# Fitting a minibinder to a DsbA-family surface

How can a small helical protein grip a surface that mixes oily, aromatic and charged groups? It has to cover nonpolar side chains while finding partners for any polar atoms it buries. The target here is a putative DsbA family dithiol-disulfide isomerase from Pectinatus, possibly a single domain of it.

Target sequence: MAELYGLETQSDINKLEVFFDYTCPYCYRGHKNLIELLADNSMEIIWRPCEAHPWPEEHGTHSDLAIAGMYFIEENDGNLVKYHQLVFAANFAEQKNIADINVLSAIAEQCDVDKNAFKKALQAGKYKELVIAGNKYAWQEKAFSAVPSYARGCHTIGSDNGIMVTRQELAEFMVKDL

Starting 66-residue binder: MSKEELLEEVEKLIKELKEEGYSDNLVYFFESEFARLKSKPSSKEEIEALEDLLDFVRDKLEEARK

A model of the two together, with the target as the first chain:
Amino acid sequence: MAELYGLETQSDINKLEVFFDYTCPYCYRGHKNLIELLADNSMEIIWRPCEAHPWPEEHGTHSDLAIAGMYFIEENDGNLVKYHQLVFAANFAEQKNIADINVLSAIAEQCDVDKNAFKKALQAGKYKELVIAGNKYAWQEKAFSAVPSYARGCHTIGSDNGIMVTRQELAEFMVKDL
Amino acid sequence: MSKEELLEEVEKLIKELKEEGYSDNLVYFFESEFARLKSKPSSKEEIEALEDLLDFVRDKLEEARK
């Protein structure tokens, strides 16, 4: 398995890499679309979080801690799909601050991991390099313009100019013979 | 739907979300996107963006009423 910036990379056209940011409204809708499509297509998903507005930008809520939390859930065999759902809902339906470690820890507790271990790992900055690597992979290596965006090996479909990859476009991309 | 019809429907549904007491980050995003798309000249891309925005607002309203 190849690595880039410390991330395990894949060129497998049978897996779907999903590029997203928890603070992106189109990614919130895209996550719903993806979950519904996976009910009819059991494709393996590789989650590729990336920050659309990383430090030192001073606009809005930063997602770096929420993304770090995702890596904790994944490393500790937690309920990753539930983590995605709860973080998106916290930000977009509940108006909670997903940059607040206490908000994230309460979410993590619902995701089959130890809340205190989660909080300690994030406080220690354990996943900072993976967060940065995810940004480089999405914005430099894949060179996407926006999220949500998707890859199957070297084949990609990306959001652009305020138009997200639609449910139908994603469905077609997932089943396309490559 | 024409651009004018799409704008009327999107505006109507955003207003319904606000009247039901939803003032979240997503509602604020809908208002911002509506204003942006309303201010642009008509194009195929702007029509498609409005259609997508309309579907998004409908999904949120449906979710809110569960």
């Amino acid at each position: 398995m190849a690595e880039l910036y410390g991330l395990e990379t894949q060129s497998d056209i049978n897996k779907l890499e999903v590029f997203f940011d928890y603070t992106c409204p189109y990614c919130y809708r895209g996550h719903k679309n993806l979950i519904e499509l996976l009910a009819d297509n059991s494709m393996e998903i590789i989650w590729r979080p990336c920050e659309a507005h990383p430090w030192p930008e001073e606009h809005g809520t930063h997602s770096d801690l929420a993304i770090a939390g995702m890596y904790f859930i994944e490393e500790n065999d937690g309920n990753l799909v539930k983590y995605h759902q709860l973080v998106f809902a916290a930000n977009f339906a509940e108006q909670k601050n997903i940059a607040d470690i206490n908000v994230l820890s309460a979410i993590a507790e619902q995701c089959d991991v130890d809340k205190n271990a989660f909080k300690k790992a994030l406080q220690a900055g354990k996943y900072k390099e993976l967060v940065i690597a995810g940004n480089k992979y999405a914005w430099q290596e894949k060179a996407f313009s926006a999220v949500p965006s998707y890859a199957r090996g070297c084949h990609t479909i990306g959001s652009d100019n305020g138009i997200m990859v639609t449910r139908q476009e994603l469905a077609e991309f997932m089943v396309k013979d490559l | 739907m024409s651009k004018e019809e799409l704008l009327e429907e999107v505006e109507k549904l955003i207003k319904e979300l606000k009247e039901e007491g939803y003032s979240d980050n997503l509602v604020y995003f809908f208002e911002s996107e509506f204003a942006r798309l309303k201010s642009k000249p008509s194009s195929k891309e702007e029509i498609e963006a409005l259609e997508d925005l309309l579907d998004f607002v409908r999904d949120k309203l449906e979710e809110a009423r569960k």

Every structure, gain, loss and tie described here is computed, not measured. Each step mutates the best design so far, called the template. Mutations are always in the binder, whose helices 2 and 3 face the target.

## The rim and the aromatic patch

Q: Binder Asp24 rests against target Gln95, and binder Glu63 grazes target Tyr28. What does D24R/E63A do?

A: Predicted affinity falls, and no reliable pose emerges. Two acids go at once, so neither mutation can be singled out. The starting design remains the template.

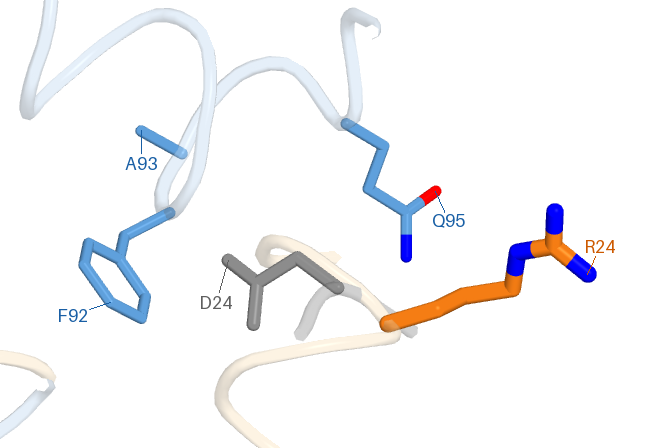
D24R overlaid on the earlier pose near target Phe92, Ala93 and Gln95, with old side chains gray, new ones orange and target residues blue. Only one of the repeated predictions is pictured each time, with dashes for its possible hydrogen bonds; the text goes by what most predictions agree on, which may be fewer bonds.

Q: Binder Glu33 hydrogen-bonds to target Tyr26, while binder Arg36 and Glu63 brush target Gly162 and Tyr28, respectively. How does E33K/R36K/E63L fare?

A: It ranks lower, with an uncertain placement. Lysine cannot accept a hydrogen bond from tyrosine as glutamate can, which may contribute.

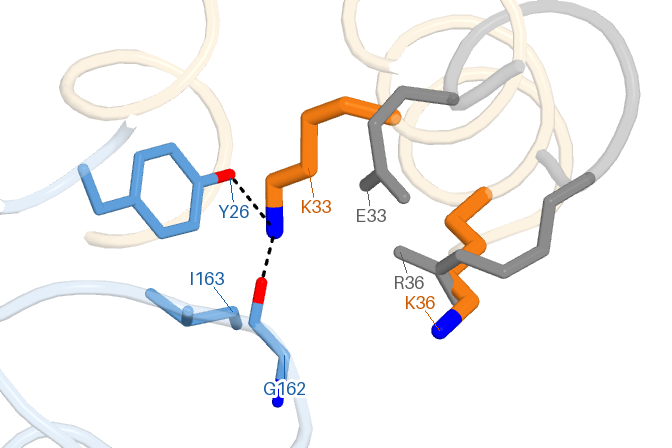
E33K and R36K beside target Tyr26, Gly162 and Ile163.

Q: Binder Phe29 and Phe56 both lie against target Pro25 and Tyr26. Phe56 also meets target Arg29, the salt-bridge partner of binder Asp52. What follows from F29S/D52L/F56Q?

A: The variant is predicted to bind more weakly and cannot be docked with confidence. Exchanging two rings for polar groups probably strips nonpolar cover from the patch.

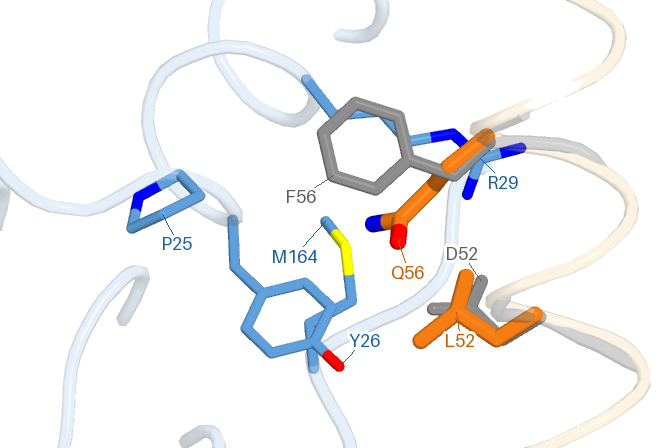
F56Q and D52L overlaid on the earlier pose, with target Pro25, Tyr26, Arg29 and Met164.

Q: Binder Asn25 hydrogen-bonds to the backbone of target Asn91. Binder Ala49 barely reaches target Ile163, and Glu63 skims target Tyr28. Does N25S/A49Y/E63L help?

A: The calculation disfavors it and settles on no clear pose. Serine may be too short for the bond, or tyrosine too bulky.

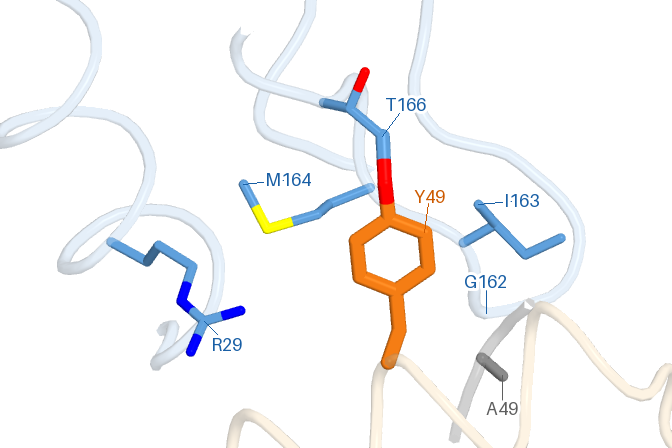
A49Y with target Arg29, Gly162, Ile163, Met164 and Thr166.

Q: Binder Leu26 nestles against target Tyr28 and Phe92, and binder Asp59 pairs with target Arg29. What about L26V/D59F?

A: Predicted binding is reduced, with no dependable geometry. Valine has less reach than leucine, and phenylalanine cannot form a salt bridge, so either could be responsible.

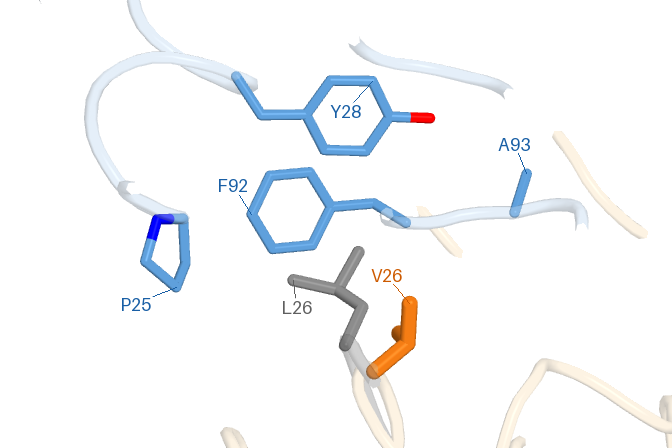
L26V overlaid on the earlier pose, near target Pro25, Tyr28, Phe92 and Ala93.

Q: L26Y/F29Q/E63V alters the binder leucine on target Tyr28 and Phe92, the ring on target Pro25 and Tyr26, and the glutamate near target Tyr28. Where does it rank?

A: It ranks below the template, and its position is unresolved. A larger residue at 26 and a polar one at 29 may both disturb the packing.

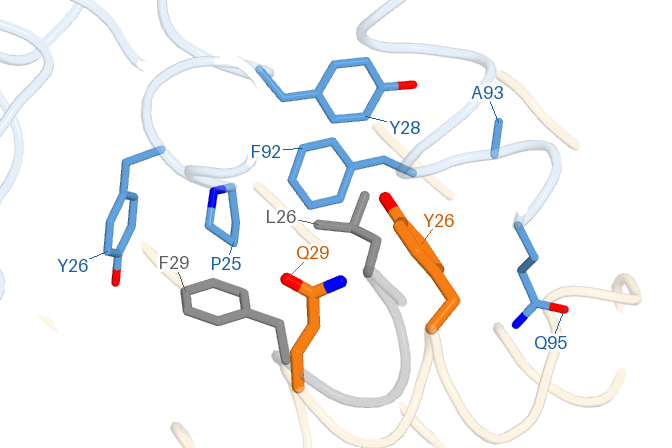
F29Q and L26Y overlaid on the earlier pose, with target Pro25, Tyr26, Tyr28, Phe92, Ala93 and Gln95.

Q: F29V/R36T/F56K replaces both binder rings over target Pro25 and Tyr26, plus the arginine near target Gly162. What happens?

A: Predicted affinity drops, without a trustworthy pose. Valine and lysine probably cannot reproduce the broad faces of two phenylalanines.

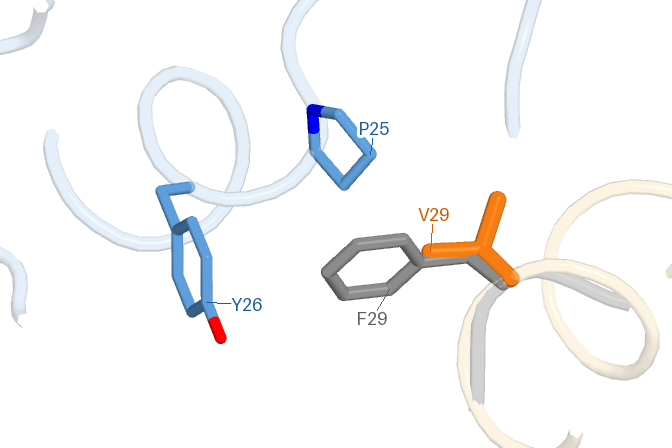
F29V overlaid on the earlier pose, beside target Pro25 and Tyr26.

## Around target Arg29 and the flanking loops

Q: Binder Leu26 contacts target Tyr28 and Phe92, Asp52 pairs with target Arg29, and Phe56 covers target Pro25, Tyr26 and Arg29. How does L26E/D52T/F56Y compare?

A: Weaker binding is predicted, and no convincing complex forms in the model. A charge against aromatic rings is one plausible cost, though the mutations are not separated.

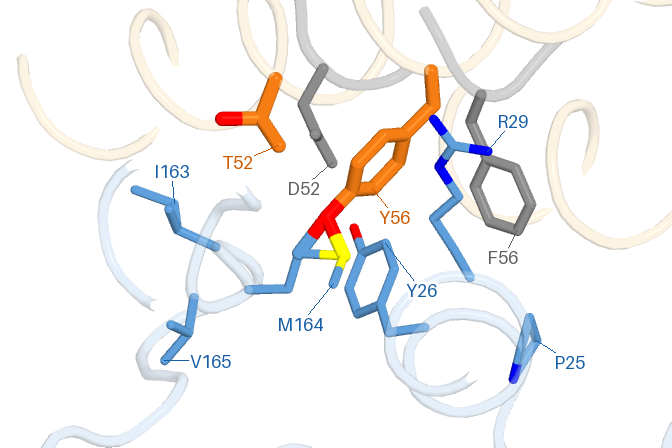
F56Y and D52T with target Pro25, Tyr26, Arg29, Ile163, Met164 and Val165.

Q: Binder Asn25 bonds to the backbone of target Asn91, and binder Asp59 pairs with target Arg29. What does N25Q/D59I bring?

A: It is disfavored by the calculation, and its pose is doubtful. As in step 5, removing the acid at 59 may matter. The template is still the starting design.

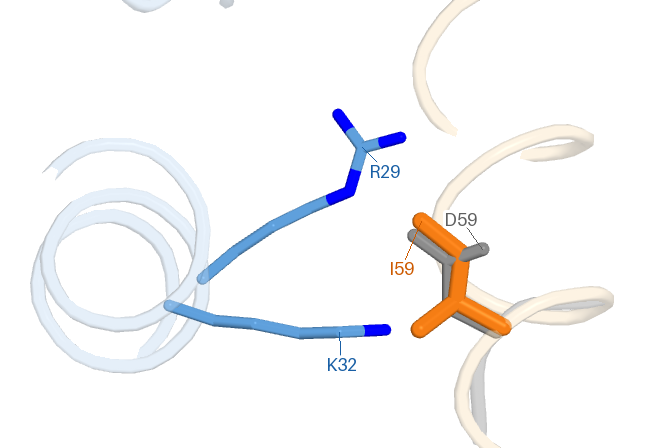
D59I overlaid on the earlier pose, near target Arg29 and Lys32.

Q: Binder Asp24 leans on target Gln95, Ala49 grazes target Ile163, and Asp52 pairs with target Arg29. What is the effect of D24N/A49Q/D52T?

A: Predicted affinity rises sharply, and this becomes the template. Binder Asn24 contacts target Phe92, Ala93 and Gln95, while binder residues 25 and 26 gain backbone hydrogen bonds to target Phe92. Binder Gln49 bonds to the backbone of target Asn161 and lies along target Gly162 and Ile163. Binder Thr52 trades the salt bridge for packing on target Tyr26 and Ile163.

Engaging both loops probably explains the gain, though no single mutation can claim it. D52T also appeared in step 8, a reminder that a mutation's company matters.

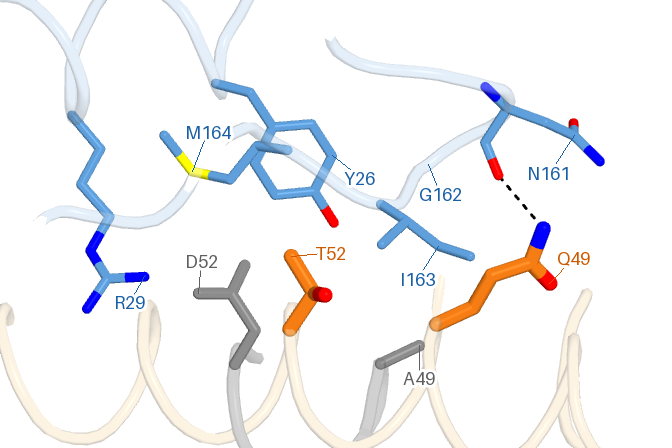
D52T and A49Q with target Tyr26, Arg29, Asn161, Gly162, Ile163 and Met164.

Q: Binder Asn25 now bonds to the backbone at target Asn91 and Phe92 and touches target Gln95. Binder Tyr28 has no steady partner, and binder Glu48 rests on target Ile163. What does N25R/Y28R/E48K do?

A: Predicted binding is improved, and all three mutations carry forward. Binder Arg25 keeps those bonds and adds others to target Asn91 and Gln95, and binder Arg28 also bonds to that glutamine. Binder Lys48 stays on target Ile163, although binder Glu45 loses a bond to target Asn161. Long hydrogen-bond donors seem to suit the polar edge.

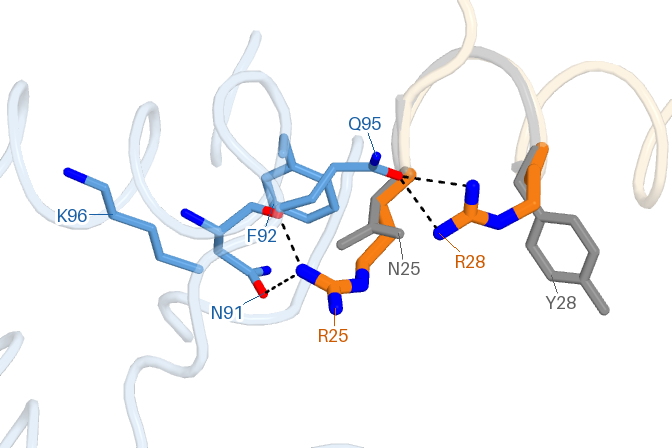
N25R and Y28R with target Asn91, Phe92, Gln95 and Lys96.

Q: Binder Glu46 makes no lasting contact, and Thr52 now sits against target Tyr26 and Met164. How does E46Q/T52V fare?

A: It is predicted to bind more tightly and becomes the template. Binder Gln46 only brushes target Ile163, while Val52 packs against target Tyr26 and Thr166. Swapping a hydroxyl for a methyl may make this position easier to bury.

Farther away, binder Ser23 gains a bond to the backbone of target Phe92 and touches target Ala93 and Gln95. Binder residues 24, 25 and 26 each lose some packing.

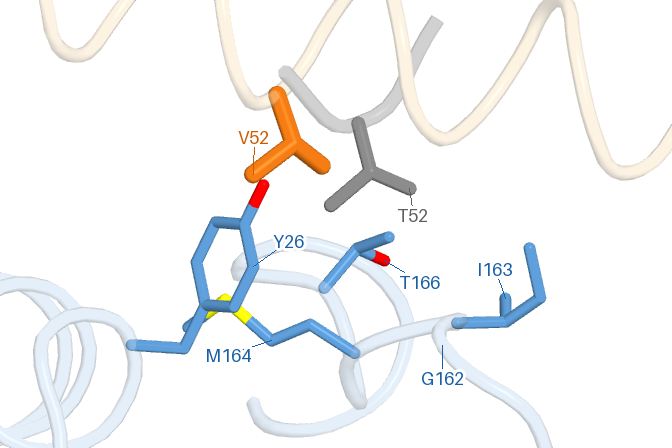
T52V with target Tyr26, Gly162, Ile163, Met164 and Thr166.

## Target Tyr26 and its neighbors

Q: Binder Leu26 touches target Phe92, Glu33 bonds to target Tyr26, and Glu45 lies on target Ile163. What comes of L26E/E33Y/E45R?

A: Predicted affinity falls steeply, leaving no credible pose, and the template stays. Charge beside the target's phenylalanine and a bulky ring in place of the hydrogen-bonding glutamate are both suspects.

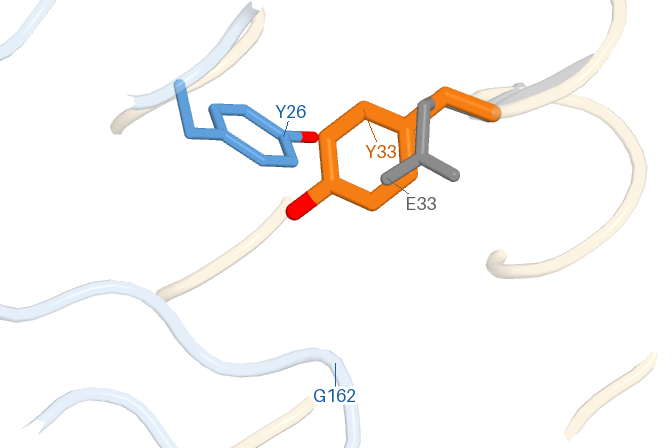
E33Y overlaid on the earlier pose, near target Tyr26 and Gly162.

Q: Binder Val52 contacts target Tyr26 and Thr166, and Phe56 spans target Pro25, Tyr26, Tyr28 and Arg29. What does adding a hydroxyl at each site, V52T/F56Y, do?

A: The variant ranks lower and is set aside. Binder Tyr56 bonds to the backbone of target Pro25 but loses target Tyr28, and Thr52 only skims target Met164 and Thr166. Binder Ser23 loses its contacts, while residues 24 and 25 regain some. The new bond apparently fails to repay the lost packing.

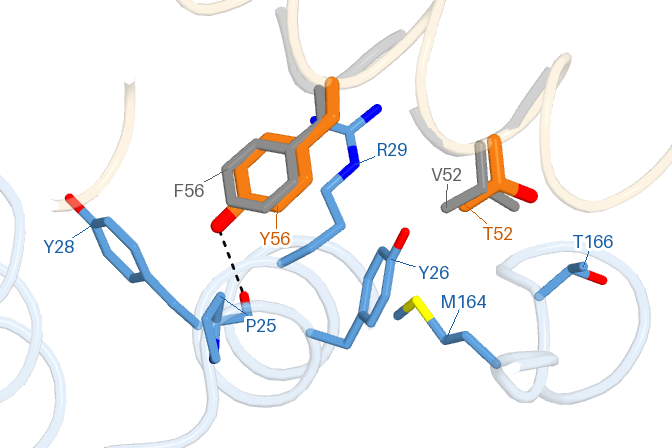
F56Y and V52T with target Pro25, Tyr26, Tyr28, Arg29, Met164 and Thr166.

Q: Binder Arg36 now bonds to the backbone of target Gly162, while binder Leu53 and Asp55 lightly touch target Tyr26 and Arg29, respectively. What about R36Y/L53K/D55G?

A: Predicted binding is greatly reduced, with no reliable placement. The arginine's bond may be missed, and lysine and glycine could destabilize helix 3 itself.

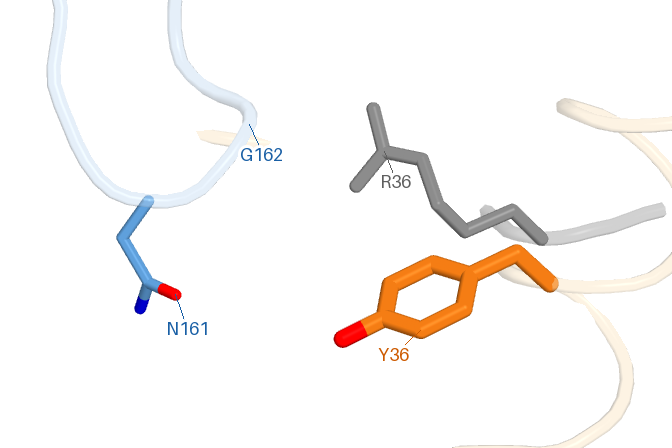
R36Y overlaid on the earlier pose, beside target Asn161 and Gly162.

## What the target wants

The best design comes from step 12 and carries D24N/N25R/Y28R/E46Q/E48K/A49Q/D52V. It ranks far above the start, with a confidently modelled interface.

Final binder: MSKEELLEEVEKLIKELKEEGYSNRLVRFFESEFARLKSKPSSKEQIKQLEVLLDFVRDKLEEARK

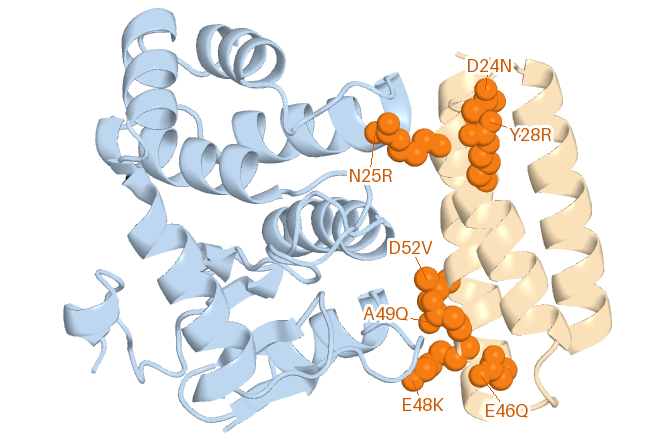
The whole final complex, target pale blue and binder pale orange, with side chains that differ from the start as orange spheres.

The predictions favor a nonpolar center: binder Phe29 and Phe56 over target Pro25 and Tyr26, Val52 against target Tyr26 and Thr166, and Leu26 on target Phe92.

Around it, they favor polar groups that find partners. Binder Ser23, Asn24 and Arg25 engage the target from Asn91 to Lys96. Binder Glu33 and Gln49 bond to target Tyr26, while Arg36 and Gln49 reach the backbone at target Gly162 and Met164, respectively. Binder Asp59 pairs with target Arg29 and Lys32, Lys48 pairs with target Glu169, and Lys60 bonds to target Tyr28.

The calculations argue against shrinking the central hydrophobic residues or making them polar, and against giving up Glu33 or Asp59. Because the mutations always come in groups, these preferences remain inferences.